The starting design is a 66-residue helical minibinder set against LolD, the ATP-binding subunit of a bacterial lipoprotein-releasing system.

Target: MQSQVLLEGVSKGFLDGDRPHRVLENLSLEIKPGETVALTGPSGSGKSTLLNLIAGFEHPDQGRILLAGQDSSRWQDKQWSAFRRRHLGVVFQQFNLLTPLNVRDNILFPLSLLGEGWQAWCNHLVQALGLTPLLNREVESLSGGQQQRVAIARALAHKPELLLADEPTGNLDAAAGDEVMQLLCSLAADAGSAILMVTHSETAAAYMQRRWHLQQGGIHE

Starting design: MLTNKEKVEILIEITKELIEDLPIKYEILDVLRDILEDPDSEKNVYYLKVLMAQVKKILKEQEEKK

Folding the sequences together gives this model.
Amino acid sequence: MQSQVLLEGVSKGFLDGDRPHRVLENLSLEIKPGETVALTGPSGSGKSTLLNLIAGFEHPDQGRILLAGQDSSRWQDKQWSAFRRRHLGVVFQQFNLLTPLNVRDNILFPLSLLGEGWQAWCNHLVQALGLTPLLNREVESLSGGQQQRVAIARALAHKPELLLADEPTGNLDAAAGDEVMQLLCSLAADAGSAILMVTHSETAAAYMQRRWHLQQGGIHE
Amino acid sequence: MLTNKEKVEILIEITKELIEDLPIKYEILDVLRDILEDPDSEKNVYYLKVLMAQVKKILKEQEEKK
Repeated sequence: MQSQVLLEGVSKGFLDGDRPHRVLENLSLEIKPGETVALTGPSGSGKSTLLNLIAGFEHPDQGRILLAGQDSSRWQDKQWSAFRRRHLGVVFQQFNLLTPLNVRDNILFPLSLLGEGWQAWCNHLVQALGLTPLLNREVESLSGGQQQRVAIARALAHKPELLLADEPTGNLDAAAGDEVMQLLCSLAADAGSAILMVTHSETAAAYMQRRWHLQQGGIHE
Repeated sequence: MLTNKEKVEILIEITKELIEDLPIKYEILDVLRDILEDPDSEKNVYYLKVLMAQVKKILKEQEEKK
């Protein structure tokens, strides 16, 4: 069975002023299809850098990243855009909803980019997330918990093989965050999505099958 | 008066140069590049309007944080 995500000897650094700063150093890891992983670690340890590398927002200095068995080393913007559009869902701490679109149209958006329309799966998402009575609402009129539920529905609407979550409960109180995590995990499983979630929250991390700790450019399970 | 193609090209440059958050930047760029391939279709004219409004909002919020 192919890995969903495979990093082989990946290094990534940046300049801090004119000083090099290695964020990831000879990092190898694997996420299998449908596997759920929480990534923890101190601030500045490279958690967001790892997400950005997998999503193609950053590129490794060394090593390679395979996505569903495909070597991404020579992908250009076109290949990365195609990957993100069909195979990737992203949930942000800041929600990043398209405010000119109502709830329904935000959820539909990734399907529309694929030339597809609203599907029975979309009905399942909105019902499970308690969004059915909100479909015609402006997204800015919603609570943070409701906005995050819209973001989850949008991220799963096209049934991606991989879901990246960056602090998905970071703007929510504990009760709302717990509900969001339960729904995220349940619906991602229904979609067949693997999850890589960056979080500081121990309670959120406990929902994942595996937990990785990123420190000093490497991962420790 | 700018054509839709010219509007998309300008918005791509604004997004590349001014949007700071990488996930947001690439989400917008991916859509804008798709729009650029057929900028006058009914769907893409609509999405161009949506993204113009969204980029304006994002830039305003970035400025307010400073």

The binder's second helix runs from target F57 and F92 to target F109 and L113, with E27, D30 and D34 forming salt bridges to target R154, R84 and R85, respectively. Its third helix lies against the target's L97–L101 loop and S112. All structures and binding effects described here are computed, not measured in a laboratory.

## Design 1: L22F/Y26F/K57R

L22F/Y26F/K57R comes out behind the starting design in the prediction. Binder F22 adds packing on target F57, and R57 adds a hydrogen bond to target T99. However, F26, lacking tyrosine's hydroxyl, no longer rests on target R84. That loss may outweigh the gains, though the mutations cannot be separated.

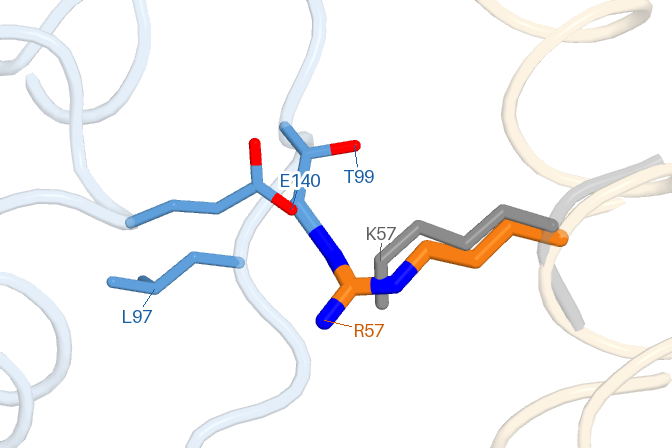
K57R beside target L97, T99 and E140, with the old side chain gray, the new one orange and the target's residues blue. Only one of the repeated predictions is pictured each time, with dashes for its possible hydrogen bonds; some don't hold up in repeat predictions, and the text doesn't count them.

## Design 2: Y47Q

The calculation disfavors Y47Q. Tyrosine packs on target F109 and S112 and hydrogen-bonds to that serine, whereas glutamine only grazes the patch. Glutamine can also form hydrogen bonds, but it apparently cannot replace the ring's broad surface.

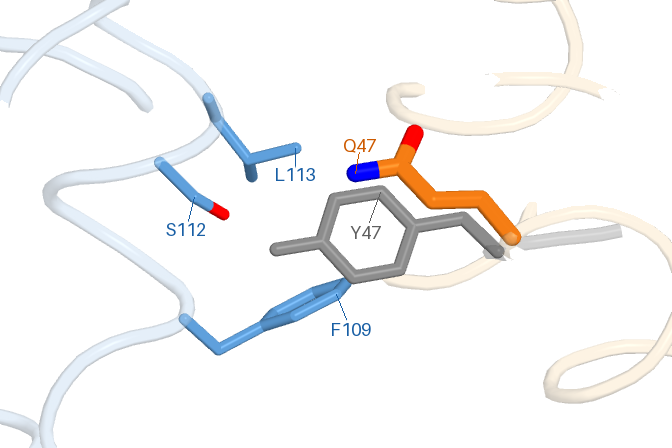
Y47Q with target F109, S112 and L113.

## Design 3: P23F/D30E/R33K

P23F/D30E/R33K is less likely to bind, by the model. Binder F23 reaches beyond proline's partners, target F57 and F92, into a largely hydrophobic pocket. Meanwhile, E30 keeps the salt bridge to target R84 but loses the hydrogen bond to S81, and K33 lets go of target D77. Extra burial does not appear to cover these losses.

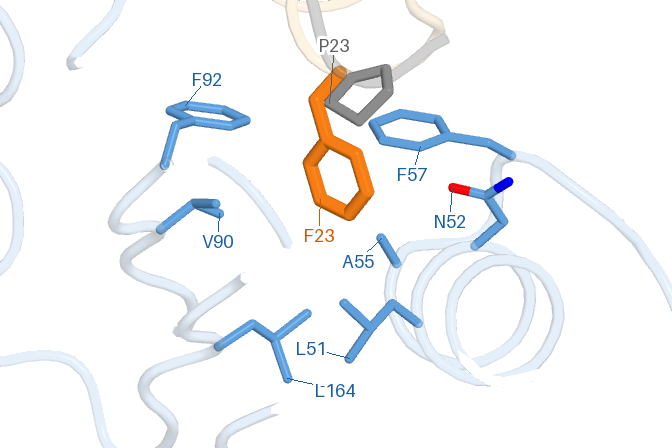
P23F among target L51, N52, A55, F57, V90, F92 and L164.

## Design 4: L22I

L22I comes out about level in the prediction. Packing shifts from target E58 to F57, while binder Y26 slips off target R84, seemingly an even trade. The starting design remains the current lead.

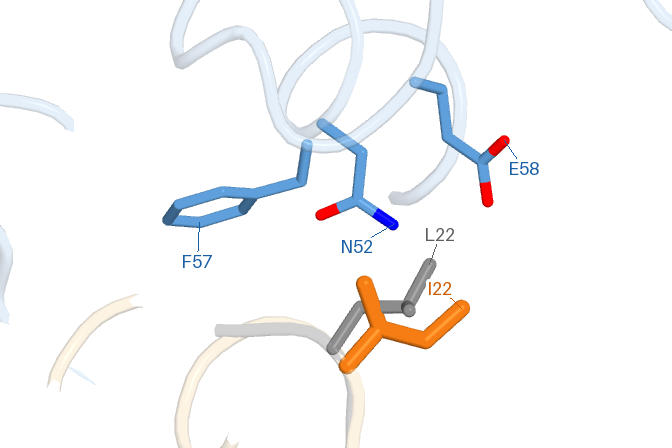
L22I near target N52, F57 and E58.

## Design 5: E27I

E27I is favored by the calculation and becomes the current lead. This second-helix position gives up its salt bridge to target R154 and packs on target F57 and F92. Burying a hydrocarbon side chain against these rings is probably worth more than the ion pair, which carries a cost in shedding water.

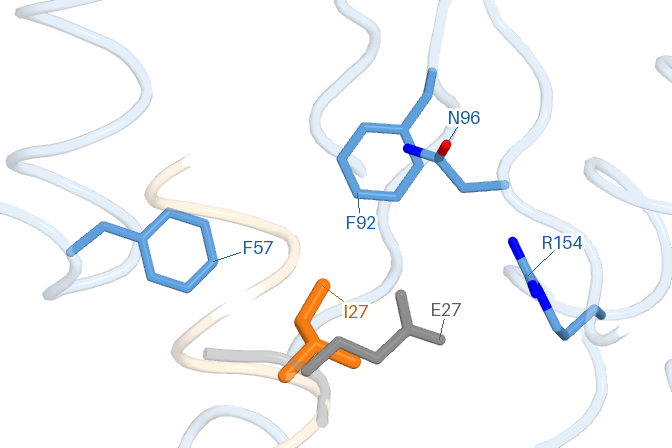
E27I with target F57, F92, N96 and R154.

## Design 6: D38M

D38M falls far behind the current lead in the prediction. Neither side chain at this binder loop position touches the target steadily, and the loss of binder L22's packing on target E58 hardly explains the drop. Aspartate may help shape the turn between helices.

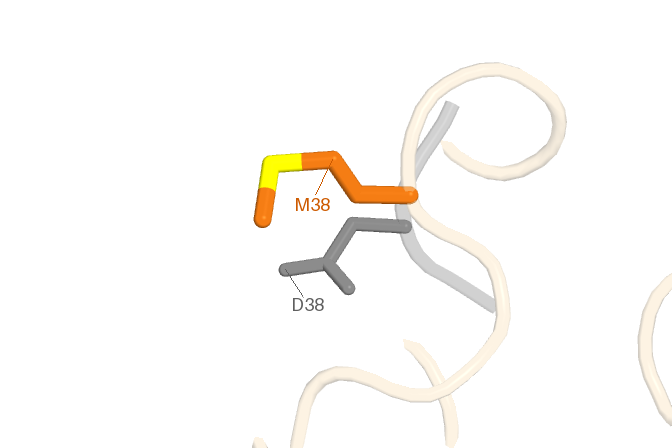
D38M, with no target residue close enough to draw.

## Design 7: I24M/D34A/Q54M

I24M/D34A/Q54M is about as likely to bind as the current lead, by the model, and is not kept. Binder M24 still rests on target N96, and A34 packs on target R85 and L113. M54 exchanges hydrogen bonds to target T99 for packing on P100, while binder I27 leaves its aromatic partners. Gains and losses may cancel.

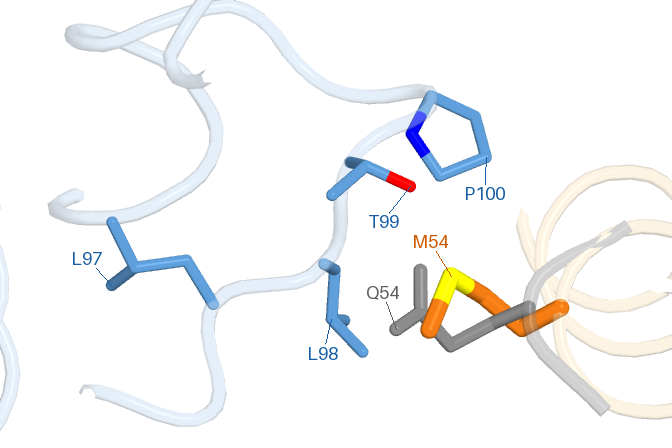
Q54M against target L97, L98, T99 and P100.

## Design 8: D21E

The calculation is essentially indifferent to D21E, so the current lead stands. The longer side chain keeps the charge, and neither acid in this binder loop holds a steady target contact.

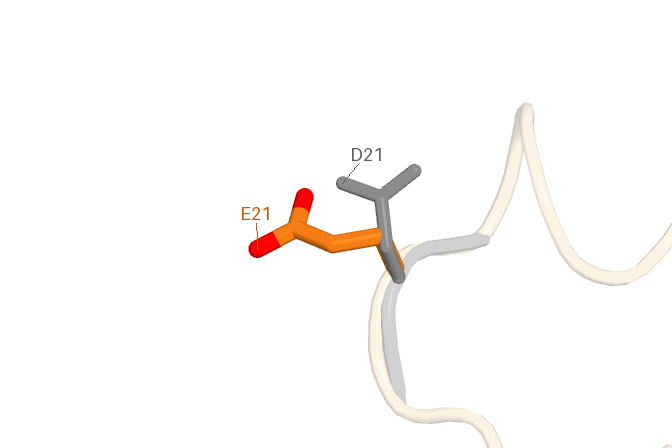
D21E, with no target residue within drawing range.

## Design 9: L22I/I27V/Y46W

With L22I/I27V/Y46W, binding becomes less likely, by the model. Binder I22 moves onto target F57, and W46 packs on target L101 as tyrosine does. The shorter V27 only brushes target F57 and loses F92. It is a plausible culprit, although it is not tested alone.

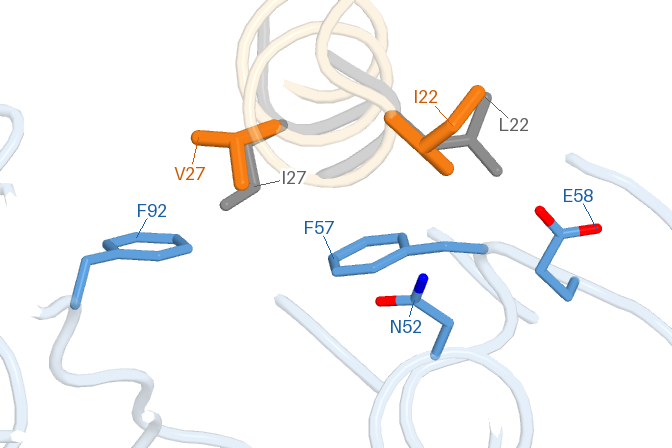
L22I and I27V near target N52, F57, E58 and F92.

## Design 10: P23G

P23G is disfavored by the calculation. Proline's ring packs on target F57 and F92, which glycine scarcely reaches, and binder I27 also loses F57. A new salt bridge from binder K57 to target E140 apparently does not compensate.

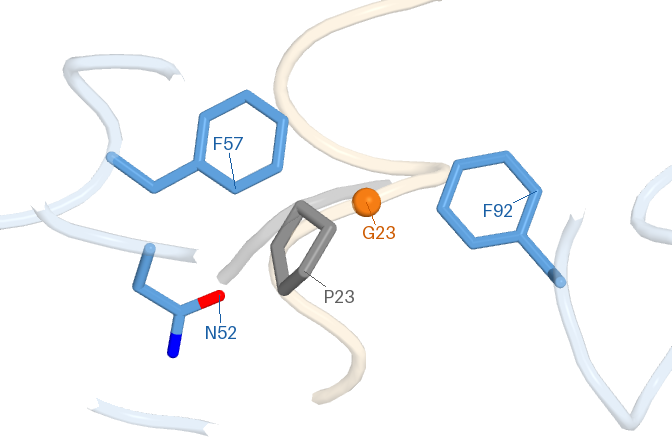
P23G beside target N52, F57 and F92.

## Design 11: K43R/Y47F/Q54N

K43R/Y47F/Q54N comes out far behind in the prediction. Binder R43 preserves the hydrogen bond to the backbone of target S112. F47 still packs well but has no hydroxyl to bond with that serine, and the shorter N54 loses the hydrogen bonds to target T99. Removing these third-helix polar anchors together is the likely cost.

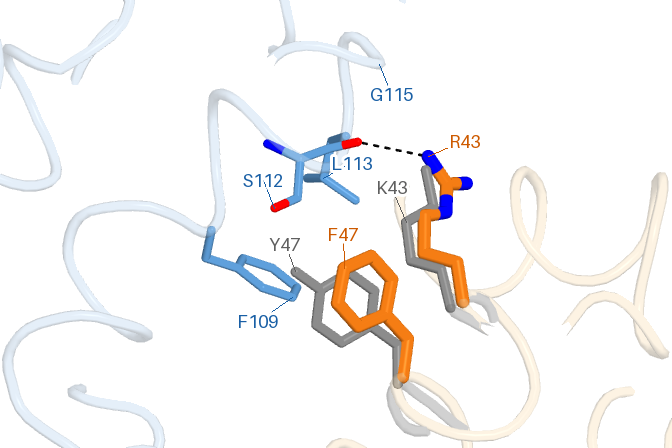
Y47F and K43R with target F109, S112, L113 and G115.

## Design 12: P23G/R33Y/M52Q

P23G/R33Y/M52Q comes out ahead in the prediction and becomes the current lead. Binder G23 again makes little contact, and position 52 has no steady partner before or after. Y33 replaces arginine's salt bridge to target D77 with a hydrogen bond, while binder K16 takes up the ion pair. Binder Y26 regains target R84. Since P23G alone is disfavored, the gain presumably needs R33Y, M52Q or both.

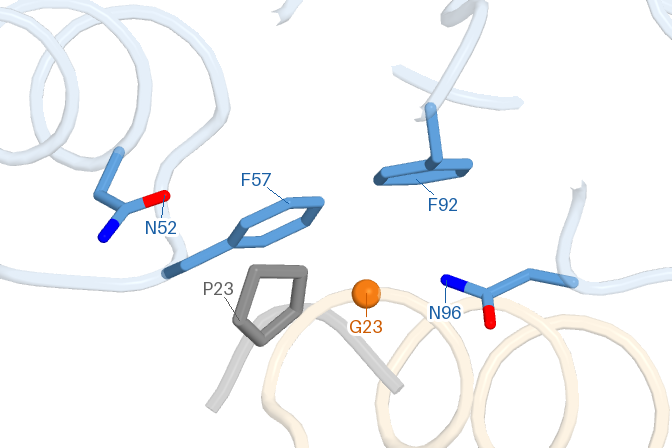
P23G with target N52, F57, F92 and N96.

## Design 13: L22F/D30E/V31K

The calculation strongly disfavors L22F/D30E/V31K. Binder F22 loosens its hold on target F57 and E58, and E30 again loses the hydrogen bond to target S81. K31 hydrogen-bonds to target S112 but brings a charge against hydrophobic F109 and L113, where valine seems better suited. The polar bonds to target D77 also disappear, leaving several possible causes.

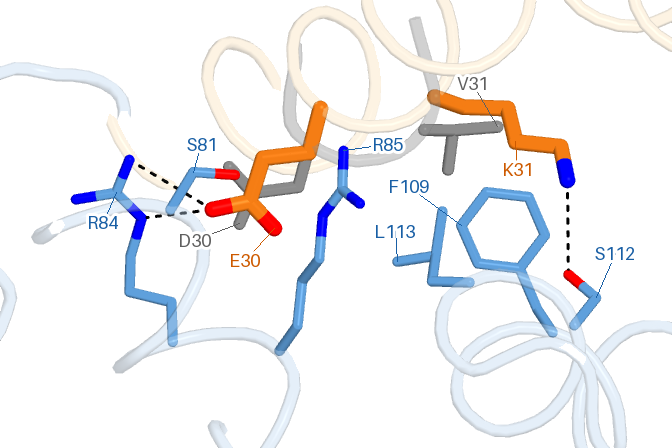
D30E and V31K facing target S81, R84, R85, F109, S112 and L113.

## Design 14: I24D

I24D makes binding less likely, by the model. Aspartate hydrogen-bonds to target N96, on which isoleucine packs, but binder L22 loses target F57 and E58, and I27 loses target F109. The new bond seems a poor substitute for nonpolar packing.

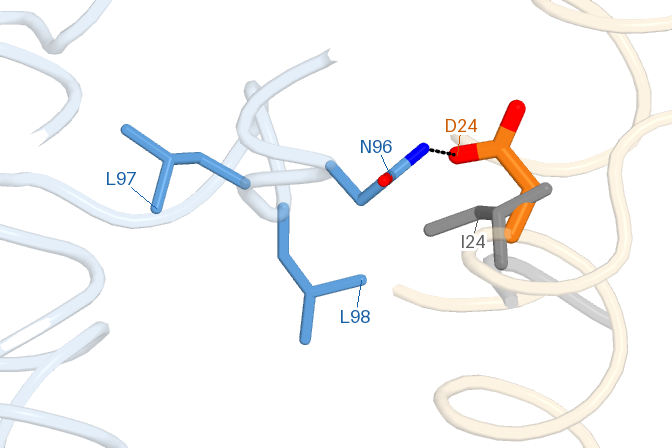
I24D beside target N96, L97 and L98.

## Design 15: D34A

The calculation favors D34A, making it the current lead. By this stage the aspartate packs on target L113 without its original salt bridge. Alanine packs on both L113 and R85, and binder D30 gains packing and a backbone hydrogen bond with R85. Removing an unpaired charge probably lets the helix settle closer, a benefit that the other mutations in design 7 may have masked.

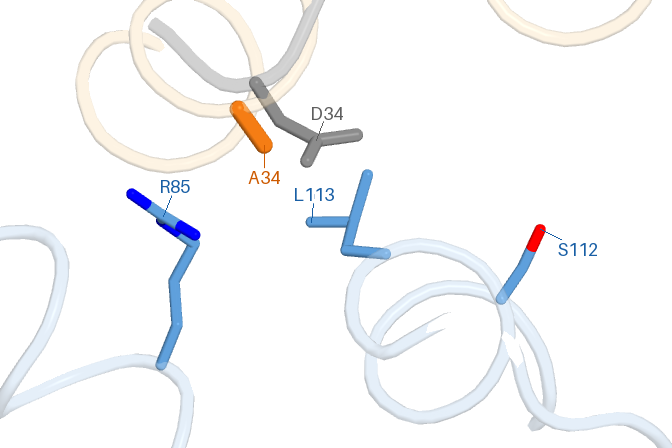
D34A with target R85, S112 and L113.

## Design 16: K16E/D21L/D30L

K16E/D21L/D30L is far less likely to bind, by the model, and is set aside. Binder E16 loses the salt bridge to target D77, which now has the same charge. L21 gains packing on target E58, but L30 forfeits the polar bonds to target S81, R84 and R85. Added hydrophobic contact apparently cannot replace this polar network.

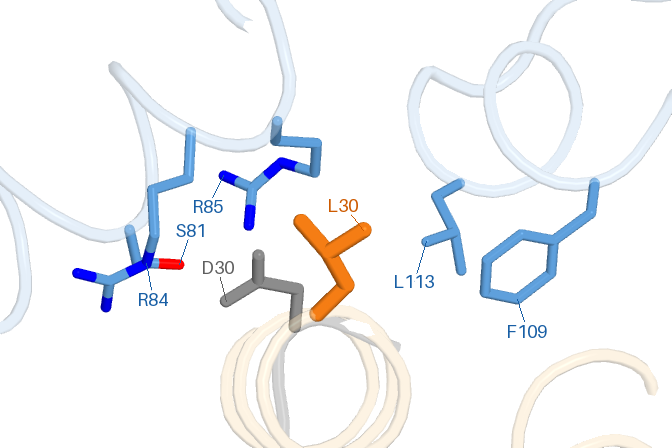
D30L with target S81, R84, R85, F109 and L113.

## The resulting binder

Design 15, carrying P23G/E27I/R33Y/D34A/M52Q, is the best overall. It comes out far ahead of the start in the prediction, with a confidently modelled interface.

Final design: MLTNKEKVEILIEITKELIEDLGIKYIILDVLYAILEDPDSEKNVYYLKVLQAQVKKILKEQEEKK

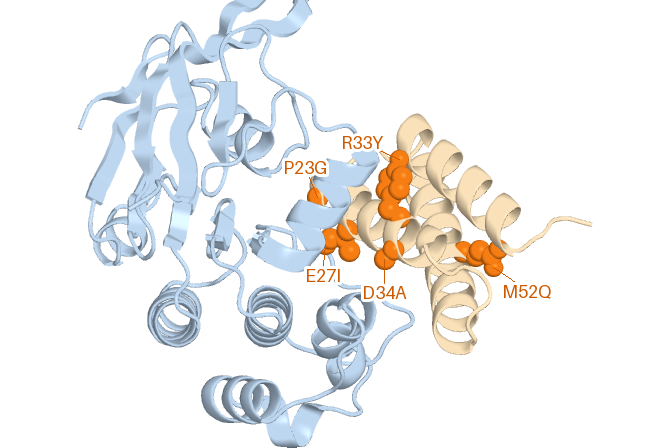
The final complex, with the target pale blue, the binder pale orange and side chains that differ from the start as orange spheres.

## What LolD asks of a binder

Along the second helix, the predictions favor nonpolar side chains: isoleucine at 24 against target N96, isoleucine at 27 against target F92, N96 and L98, and alanine at 34 against target R85 and L113. Binder V31 covers target F109 and L113.

Beside these, the favored design complements the target's charges. Binder D30 engages target S81, R84 and R85, E37 pairs with R85, and K16 and Y33 meet target D77. Every design replacing D30 is disfavored, though always alongside other mutations.

On the third helix, the predictions favor tyrosine at 47, with its ring on target F109 and its hydroxyl available to S112. Binder Q54 hydrogen-bonds to target T99, while Y46, V50 and L51 cover the same target loop.

The calculations argue against acids at binder positions 24 and 27, glutamine at 47, methionine at 38 and P23G on its own. Less certainly, they discourage a charge at 31 and trading established hydrogen bonds for extra hydrophobic bulk.